Substitutions in a nanobody designed against a NADAR family protein

The target is a NADAR family protein from Pseudomonadota.

Target sequence: MVSDKISNFTDEKTRFLSNFYPHKKGGGKYPHKVRVFYNNIEFDCVENAYQAAKFTDVKMQIAFSKLSPYEAKAYWETNTDYRADWHLVKLQIMEDLVRQKFSNSEELRQMLLQTDNLLLEEGNDWGDTYWGVCDRVGENNLGKILMKIREELKNGNIFSQK

Starting nanobody (numbered sequentially, not by an antibody scheme): QVQLQESGGGLVQAGGSLRLSCAASGTDFRILIMGWYRQAPGKEREFVATIIGDVLTNYADSVKGRFTISRDNAKNTVYLQMNSLKPEDTAVYYCAVIARGYGTLGYFYRYWGQGTQVTVSS

Predicted starting complex, target first:
């Protein structure tokens, strides 16, 4: 009958849960805009803001708001000089960005609420066991953040900001 | 697979210029980052310059103001304009790319060219 979980954020119907949303993966249509802020810079994708937050240099953060999320993520394949405290702050930064994503869009808010009480799990095959689950192993921190924010939204504090 | 074809190396006098080119070809990939590295005899390979999209460039301190990286995305080709060359710039210059495969979200692949020799004589 109905699955008790969403197990990946790669299918068109679940893509809105991904930090890469609304960037196309392979030709899908993703109509709902994302609007999040880091260091008073607007980003149209959580992934870009998250990767930009690894800098303290504002010029680099602004540059990252102009990249595709794939380019933003790939930058760190060739560079490792990010803020020394990244390990300590990355979880809170991600939570703040994801909260903004689903608080700043009524459409995305409703889509998250429509997942009701399903377990949200970022299943992947590229080895991410911090944010998601790979080969049944992982902390699923993105899924935990999403479920936390879903419960906050259910408790009636929904508003749109312009 | 991505194949890289470098050109433009050679011998030049100090103060002179060279332009390196590197064309990327292949199937089932999307190129994200292109760049140049160099390796002098007896030294580790070192970063020279990268370009992401056509927007974000980065340079090693030793080449800032003298070298310019640029990119033609329609041809998947990266260029390195090298001006005011010094004997210290003598090295094998390697083209490098970071790419992703079609349909992948989490895998990036790094490809290297064979290298082109740049020799700057005094």
């Amino acid at each position: 009958m109905v699955s008790d979980k969403i197990s990946n954020f790669t299918d068109e119907k679940t893509r809105f849960l991904s930090n890469f949303y609304p960037h196309k993966k392979g030709g899908g249509k993703y109509p709902h805009k994302v609007r999040v802020f880091y260091n008073n810079i607007e980003f149209d994708c959580v992934e870009n803001a998250y990767q930009a937050a690894k800098f303290t240099d504002v010029k680099m953060q602004i540059a990252f708001s102009k990249l595709s999320p794939y380019e933003a993520k790939a930058y760190w394949e060739t560079n490792t000089d990010y803020r020394a405290d990244w390990h300590l702050v990355k979880l809170q930064i991600m939570e703040d960005l994801v909260r903004q994503k689903f608080s700043n869009s009524e459409e995305l808010r409703q889509m998250l609420l429509q997942t009701d009480n399903l377990l949200l799990e970022e299943g992947n095959d590229w080895g991410d066991t911090y944010w998601g689950v790979c080969d049944r192993v992982g902390e699923n921190n993105l899924g935990k953040i999403l479920m936390k924010i879903r419960e906050e939204l259910k408790n009636g504090n929904i508003f749109s900001q312009k | 697979q991505v194949q890289l074809q470098e050109s433009g190396g050679g011998l030049v006098q100090a103060g002179g210029s060279l332009r390196l080119s590197c064309a990327a070809s292949g199937t089932d990939f999307r190129i994200l980052i292109m760049g140049w590295y160099r390796q002098a005899p007896g030294k580790e390979r070192e970063f020279v310059a990268t370009i992401i999209g056509d927007v974000l460039t980065n340079y090693a301190d030793s080449v800032k103001g003298r070298f310019t990286i640029s990119r033609d995305n329609a041809k998947n080709t990266v260029y390195l304009q090298m001006n005011s060359l010094k004997p210290e710039d003598t090295a094998v210059y390697y083209c490098a790319v970071i790419a992703r495969g079609y349909g992948t979200l989490g895998y990036f692949y790094r490809y290297w060219g064979q290298g082109t020799q740049v020799t700057v004589s005094s």

All structures and outcomes here are computed from models of the binding interface rather than measured.

The first candidate combines Tyr102→Met and Phe108→Ser in the nanobody's CDR3. Tyr102 only grazes target Gly26, while Phe108 lies against Lys73, Ala74 and Glu77 on a target helix. Predicted affinity falls, and the starting sequence remains the working design. Met102 is still peripheral, and Ser108 keeps just a faint contact with Glu77. Losing the ring's broad surface is the likelier cause, though the substitutions are not tested separately.

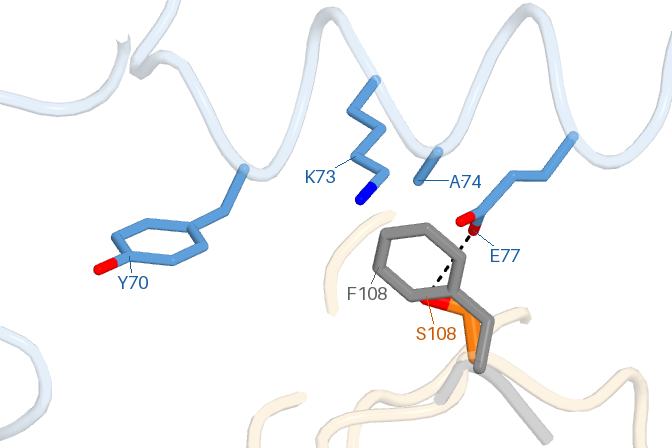
Phe108→Ser beside target Tyr70, Lys73, Ala74 and Glu77, with the old side chain gray, the new one orange and target residues blue. Throughout, dashed lines are the polar contacts of just the one model drawn; the discussion ignores those that don't recur across predictions.

Next come Tyr107→Ser and Arg110→Asp, also in CDR3. Tyr107 rests against target Asp125 and Trp126 and hydrogen bonds to the Asp125 backbone, while Arg110 bonds to the backbone of target Glu77. The pair is predicted to be severely damaging and is dropped. The nanobody cannot be placed reliably, so its new contacts are unknown. Plausibly, serine gives up aromatic packing while aspartate brings negative charge toward Glu77.

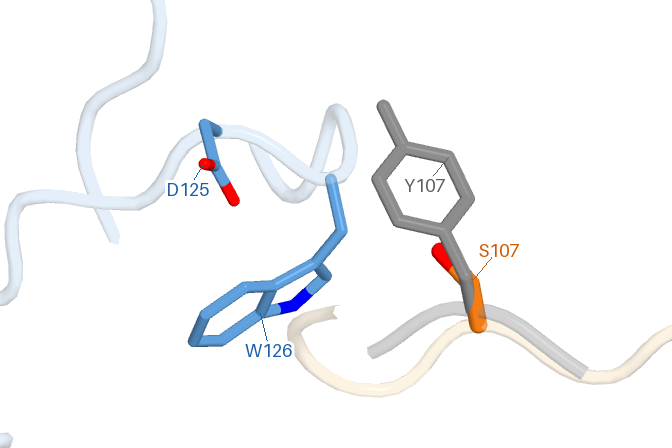
Tyr107→Ser, laid onto the earlier design's pose, with target Asp125 and Trp126.

Gly103→Gln changes a CDR3 residue that just brushes target Lys25. Predicted affinity rises, and Gln103 joins the working design. The glutamine makes no consistent target contact, but neighboring Tyr102 now settles against target Gly26. Replacing a flexible glycine may restrain the loop in a useful shape.

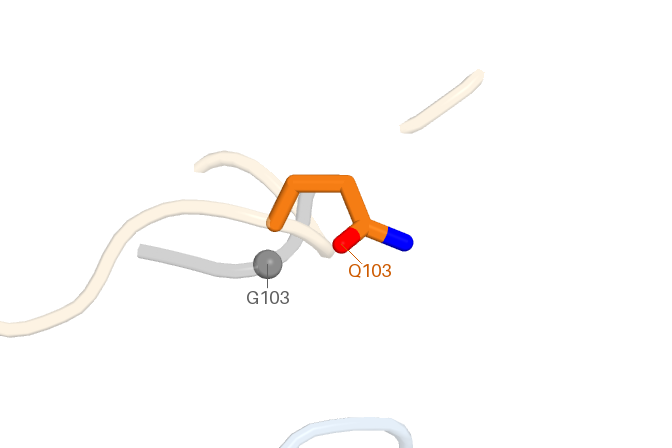
Gly103→Gln, with no target residue close enough to be drawn.

Arg110→Asp is then tried alone. In the current working design, the arginine only skims target Glu77 and Thr78. The substitution is predicted to diminish binding sharply, so arginine stays. Asp110 has no lasting contact with the target. Such light contacts hardly explain so large a loss, but charge acts over a distance, and repulsion from Glu77 is a reasonable guess.

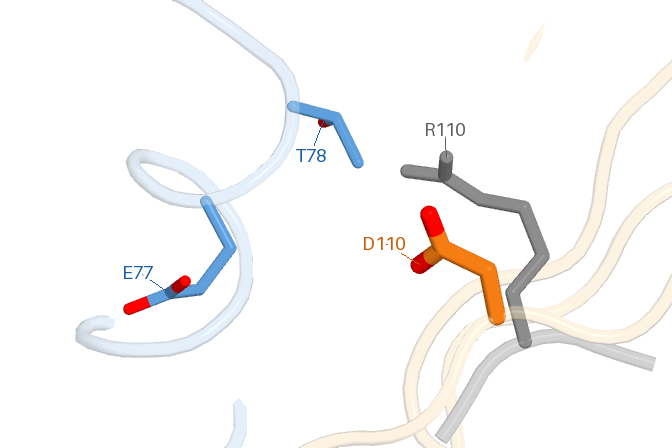
Arg110→Asp near target Glu77 and Thr78.

The next candidate pairs Arg30→Ile in CDR1 with Val55→Ile in CDR2. Arg30 hydrogen bonds to the backbone of target Gly26, and Val55 has no regular partner on the target. Together they are predicted to be beneficial, and both are kept. Ile30 gives up the hydrogen bond without replacing it, while Ile55 reaches target Lys66 and Leu67. The added nonpolar contact from one extra carbon at position 55 probably drives the gain, although nothing isolates it.

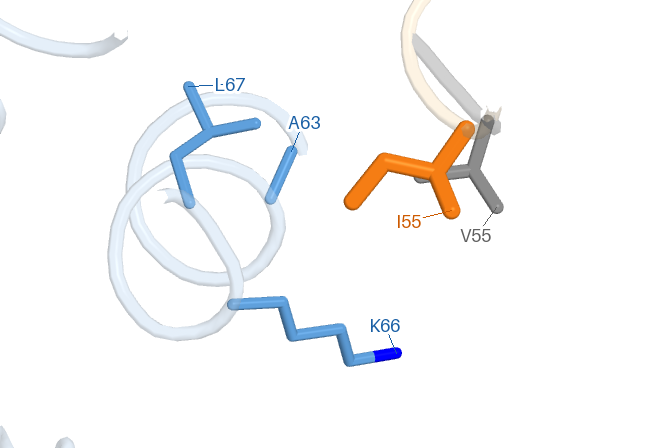
Val55→Ile with target Ala63, Lys66 and Leu67.

Ile33→Leu in CDR1 comes with Tyr107→Trp. Ile33 sits against target Ala74, and Tyr107 against target Asp125 and Trp126. Predicted affinity falls, so neither is adopted. Trp107 retains the tyrosine's contacts, including the backbone hydrogen bond. Leu33 shifts from Ala74 to target Thr78, and nanobody Leu56 loses target Met60. Leucine's different branching may disturb the fit along the helix, but the bulkier tryptophan could also contribute.

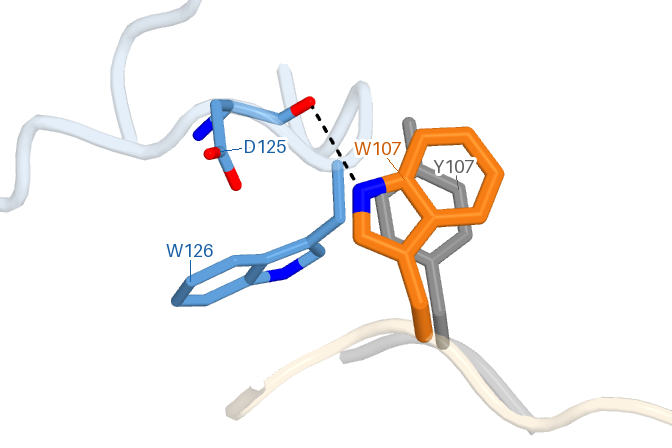
Tyr107→Trp with target Asp125 and Trp126.

Another candidate carries Gly53→Arg in CDR2 and Arg100→Phe in CDR3. Gly53 lightly contacts target Glu71, while Arg100 leans on target Tyr70 and hydrogen bonds to the backbone of target Lys25. The combination is predicted to be neutral, leaving the working design unchanged. Arg53 forms a salt bridge with Glu71 and bonds to the backbone of target Lys66, and Phe100 touches Lys25 and Tyr70. Further hydrogen bonds appear elsewhere, but nanobody Leu56 loses target Phe64 and nanobody Leu105 loses Lys25. Gains and losses may cancel, especially since polar groups must shed water to pair up.

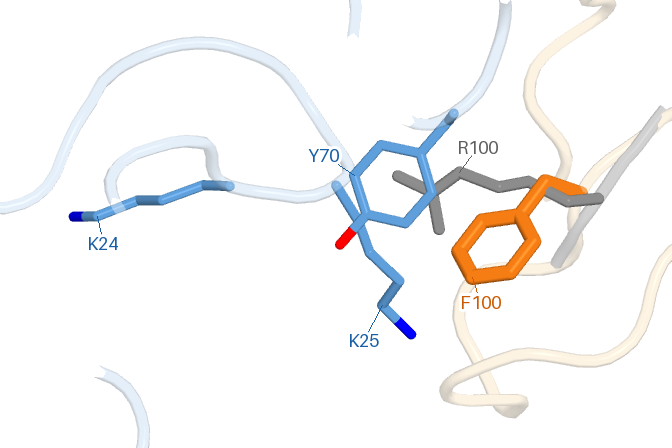
Arg100→Phe with target Lys24, Lys25 and Tyr70.

Arg100→Glu reverses the charge of that same arginine between target Lys25 and Tyr70. It is predicted to be strongly deleterious and is discarded. Glu100 makes a salt bridge with Lys25, and nanobody Ile30 and Gly101 also gain contacts with that lysine, but position 100 loses Tyr70 and its backbone hydrogen bond. Since phenylalanine keeps Tyr70 in the neutral pair, covering this ring may matter more than pairing with a flexible lysine.

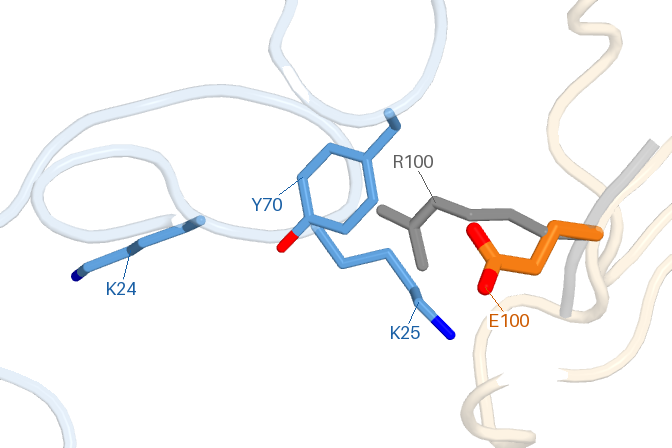
Arg100→Glu with target Lys24, Lys25 and Tyr70.

Leu105→Ile and Tyr107→Arg are made together in CDR3. Leu105 contacts target Thr10, Lys25 and Trp126, and Tyr107 lies along target Asp125 and Trp126. This candidate is predicted to boost binding and becomes the working design. Ile105 keeps the leucine's partners and adds target Phe20 and Tyr70. Arg107 stays against Trp126 and forms a salt bridge with Asp125. Isoleucine's shape seems to suit the aromatic cluster, and arginine offers both a flat surface and a complementary charge. Either or both could account for the gain.

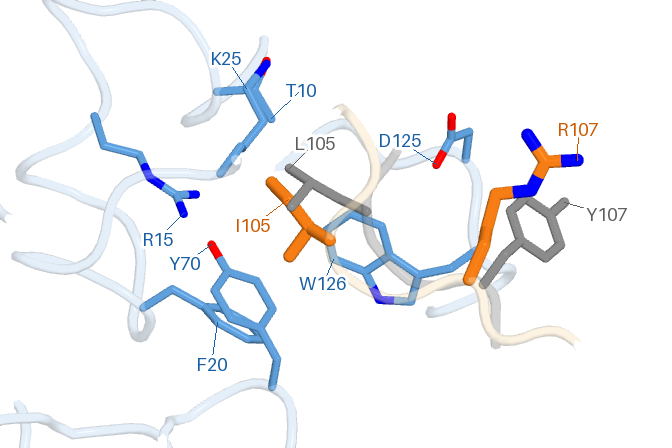
Leu105→Ile and Tyr107→Arg among target Thr10, Arg15, Phe20, Lys25, Tyr70, Asp125 and Trp126.

The following candidate has Ile52→Leu in CDR2 and Phe108→Tyr. Ile52 meets target Leu67, Glu71 and Tyr75, and Phe108 covers target Lys73, Ala74 and Glu77. Predicted affinity falls steeply, and both are rejected. Each new residue keeps those partners, and Tyr108 even adds a hydrogen bond to the backbone of target Tyr70, although nanobody Leu32 loses Glu71. The contacts do not explain a loss this large. Perhaps accommodating the hydroxyl or the altered branching strains a close fit.

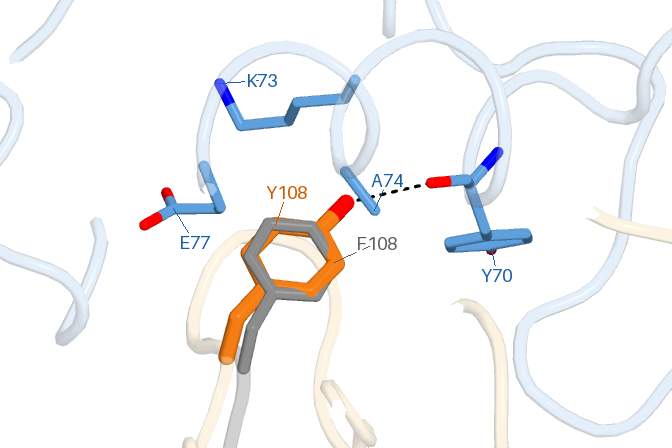
Phe108→Tyr with target Tyr70, Lys73, Ala74 and Glu77.

Gly106→Tyr puts a ring on a CDR3 position that makes only glancing contact with target Lys73 and Trp126. It is predicted to be damaging, so glycine remains. Tyr106 presses against target Phe20, Lys73 and Trp126, but neighboring Ile105 comes away from target Tyr70. The loop may need glycine's small size or backbone freedom to seat Ile105.

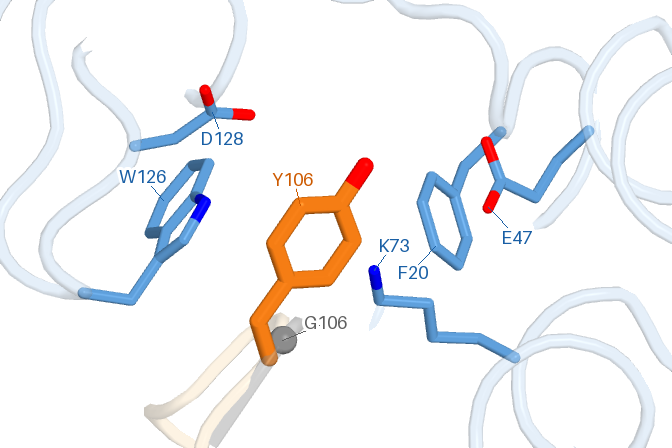
Gly106→Tyr with target Phe20, Glu47, Lys73, Trp126 and Asp128.

Ile33→Phe and Phe108→Gln alter two residues that share target Ala74, with Phe108 also spanning target Lys73 and Glu77. The pair is predicted to diminish binding greatly and is set aside. Phe33 moves to target Thr78, and Gln108 holds only Ala74. Nanobody Leu56 trades target Met60 for Tyr75, while nanobody Leu32 and Ile105 lose target Glu71 and Phe20, respectively. Adding bulk at one position and removing a ring at the other may shift how the whole nanobody sits.

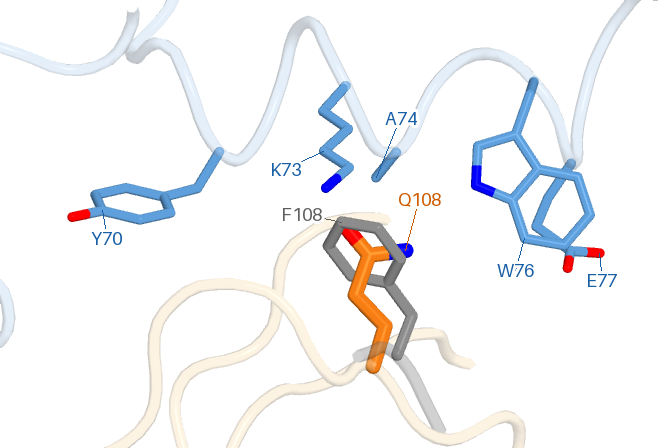
Phe108→Gln with target Tyr70, Lys73, Ala74, Trp76 and Glu77.

Phe108→Ile, on its own, replaces the ring over target Lys73, Ala74 and Glu77 with a branched aliphatic group. Predicted affinity falls, and phenylalanine is retained. Ile108 reaches only Glu77. This suggests that being hydrophobic is not enough here, and that the ring's length and flat face help it span the helix.

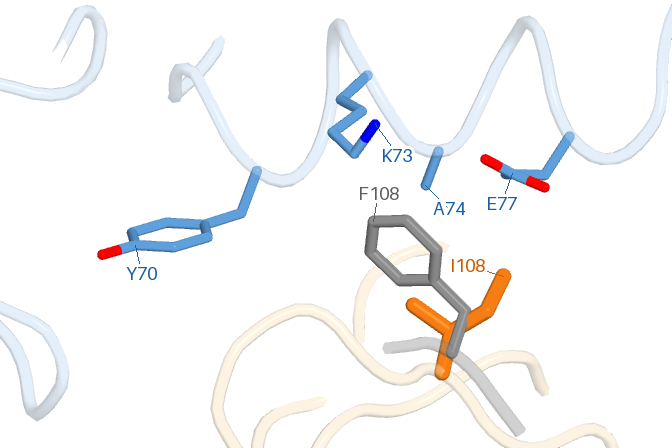
Phe108→Ile with target Tyr70, Lys73, Ala74 and Glu77.

Ile52→Thr places a smaller, more polar residue where isoleucine meets target Leu67, Glu71 and Tyr75. The substitution is predicted to be advantageous and enters the working design. Thr52 keeps the same partners, nanobody Ile33 and Leu56 gain contact with Tyr75, and nanobody Arg110 again bonds to the backbone of target Glu77. Unlike leucine, threonine preserves isoleucine's branch next to the backbone, and its smaller size may let the surrounding residues settle closer to the helix.

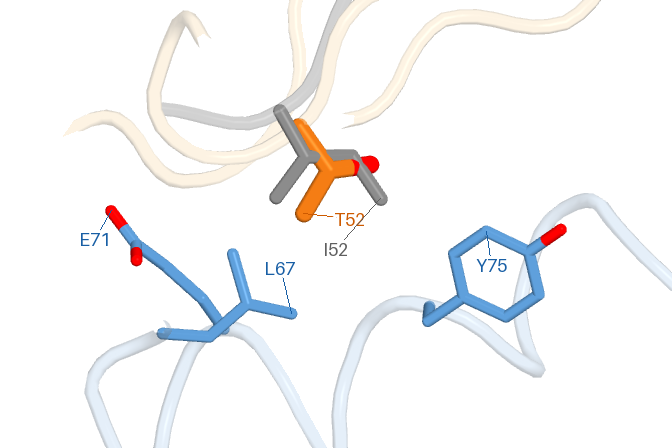
Ile52→Thr with target Leu67, Glu71 and Tyr75.

Ile30→Ala shortens a CDR1 side chain that scarcely reaches target Lys25. It is predicted to be tolerated, with no real gain, so isoleucine stays. Ala30 has no persistent target contact. Elsewhere, nanobody Tyr102 gains target Gly26, and nanobody Arg110 loses its bond to target Glu77. Isoleucine's bulk apparently contributes little at this position.

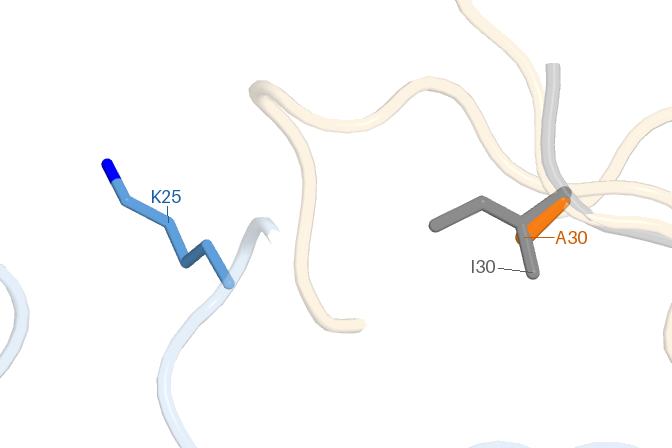
Ile30→Ala near target Lys25.

The best design overall carries Arg30→Ile, Ile52→Thr, Val55→Ile, Gly103→Gln, Leu105→Ile and Tyr107→Arg. Its predicted affinity is far above that of the starting nanobody, and its interface is modelled with confidence.

Final sequence: QVQLQESGGGLVQAGGSLRLSCAASGTDFIILIMGWYRQAPGKEREFVATITGDILTNYADSVKGRFTISRDNAKNTVYLQMNSLKPEDTAVYYCAVIARGYQTIGRFYRYWGQGTQVTVSS

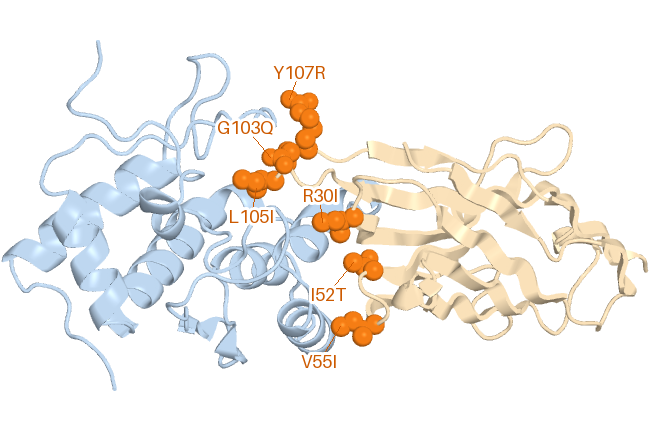
The final complex, with the target pale blue, the nanobody pale orange and side chains that differ from the start as orange spheres.

For this target, the predictions favor a close, largely nonpolar fit along the helix from Tyr70 to Thr78, supplied by nanobody Leu32, Ile33, Ile98 and Phe108. Phenylalanine at 108 and isoleucine at 33 look worth keeping, since every candidate replacing either fares worse, though only Phe108→Ile is tested alone. In CDR2, they favor a small branched threonine at 52, with aliphatic Ile55 reaching target Lys66 and Leu67, and Leu56 covering target Met60, Phe64 and Tyr75.

In CDR3, the predictions favor Ile105 among target Phe20, Tyr70 and Trp126, along with glutamine at 103 and glycine at 106, probably for loop shape. Arginine suits position 107 beside target Asp125 and Trp126, position 100 against target Tyr70, and position 110 near target Glu77. They argue against acidic residues at 100 or 110 and a bulky ring at 106. They also caution against judging a substitution by a new salt bridge or hydrogen bond alone, because candidates that add one while losing existing packing can come out no better, or much worse.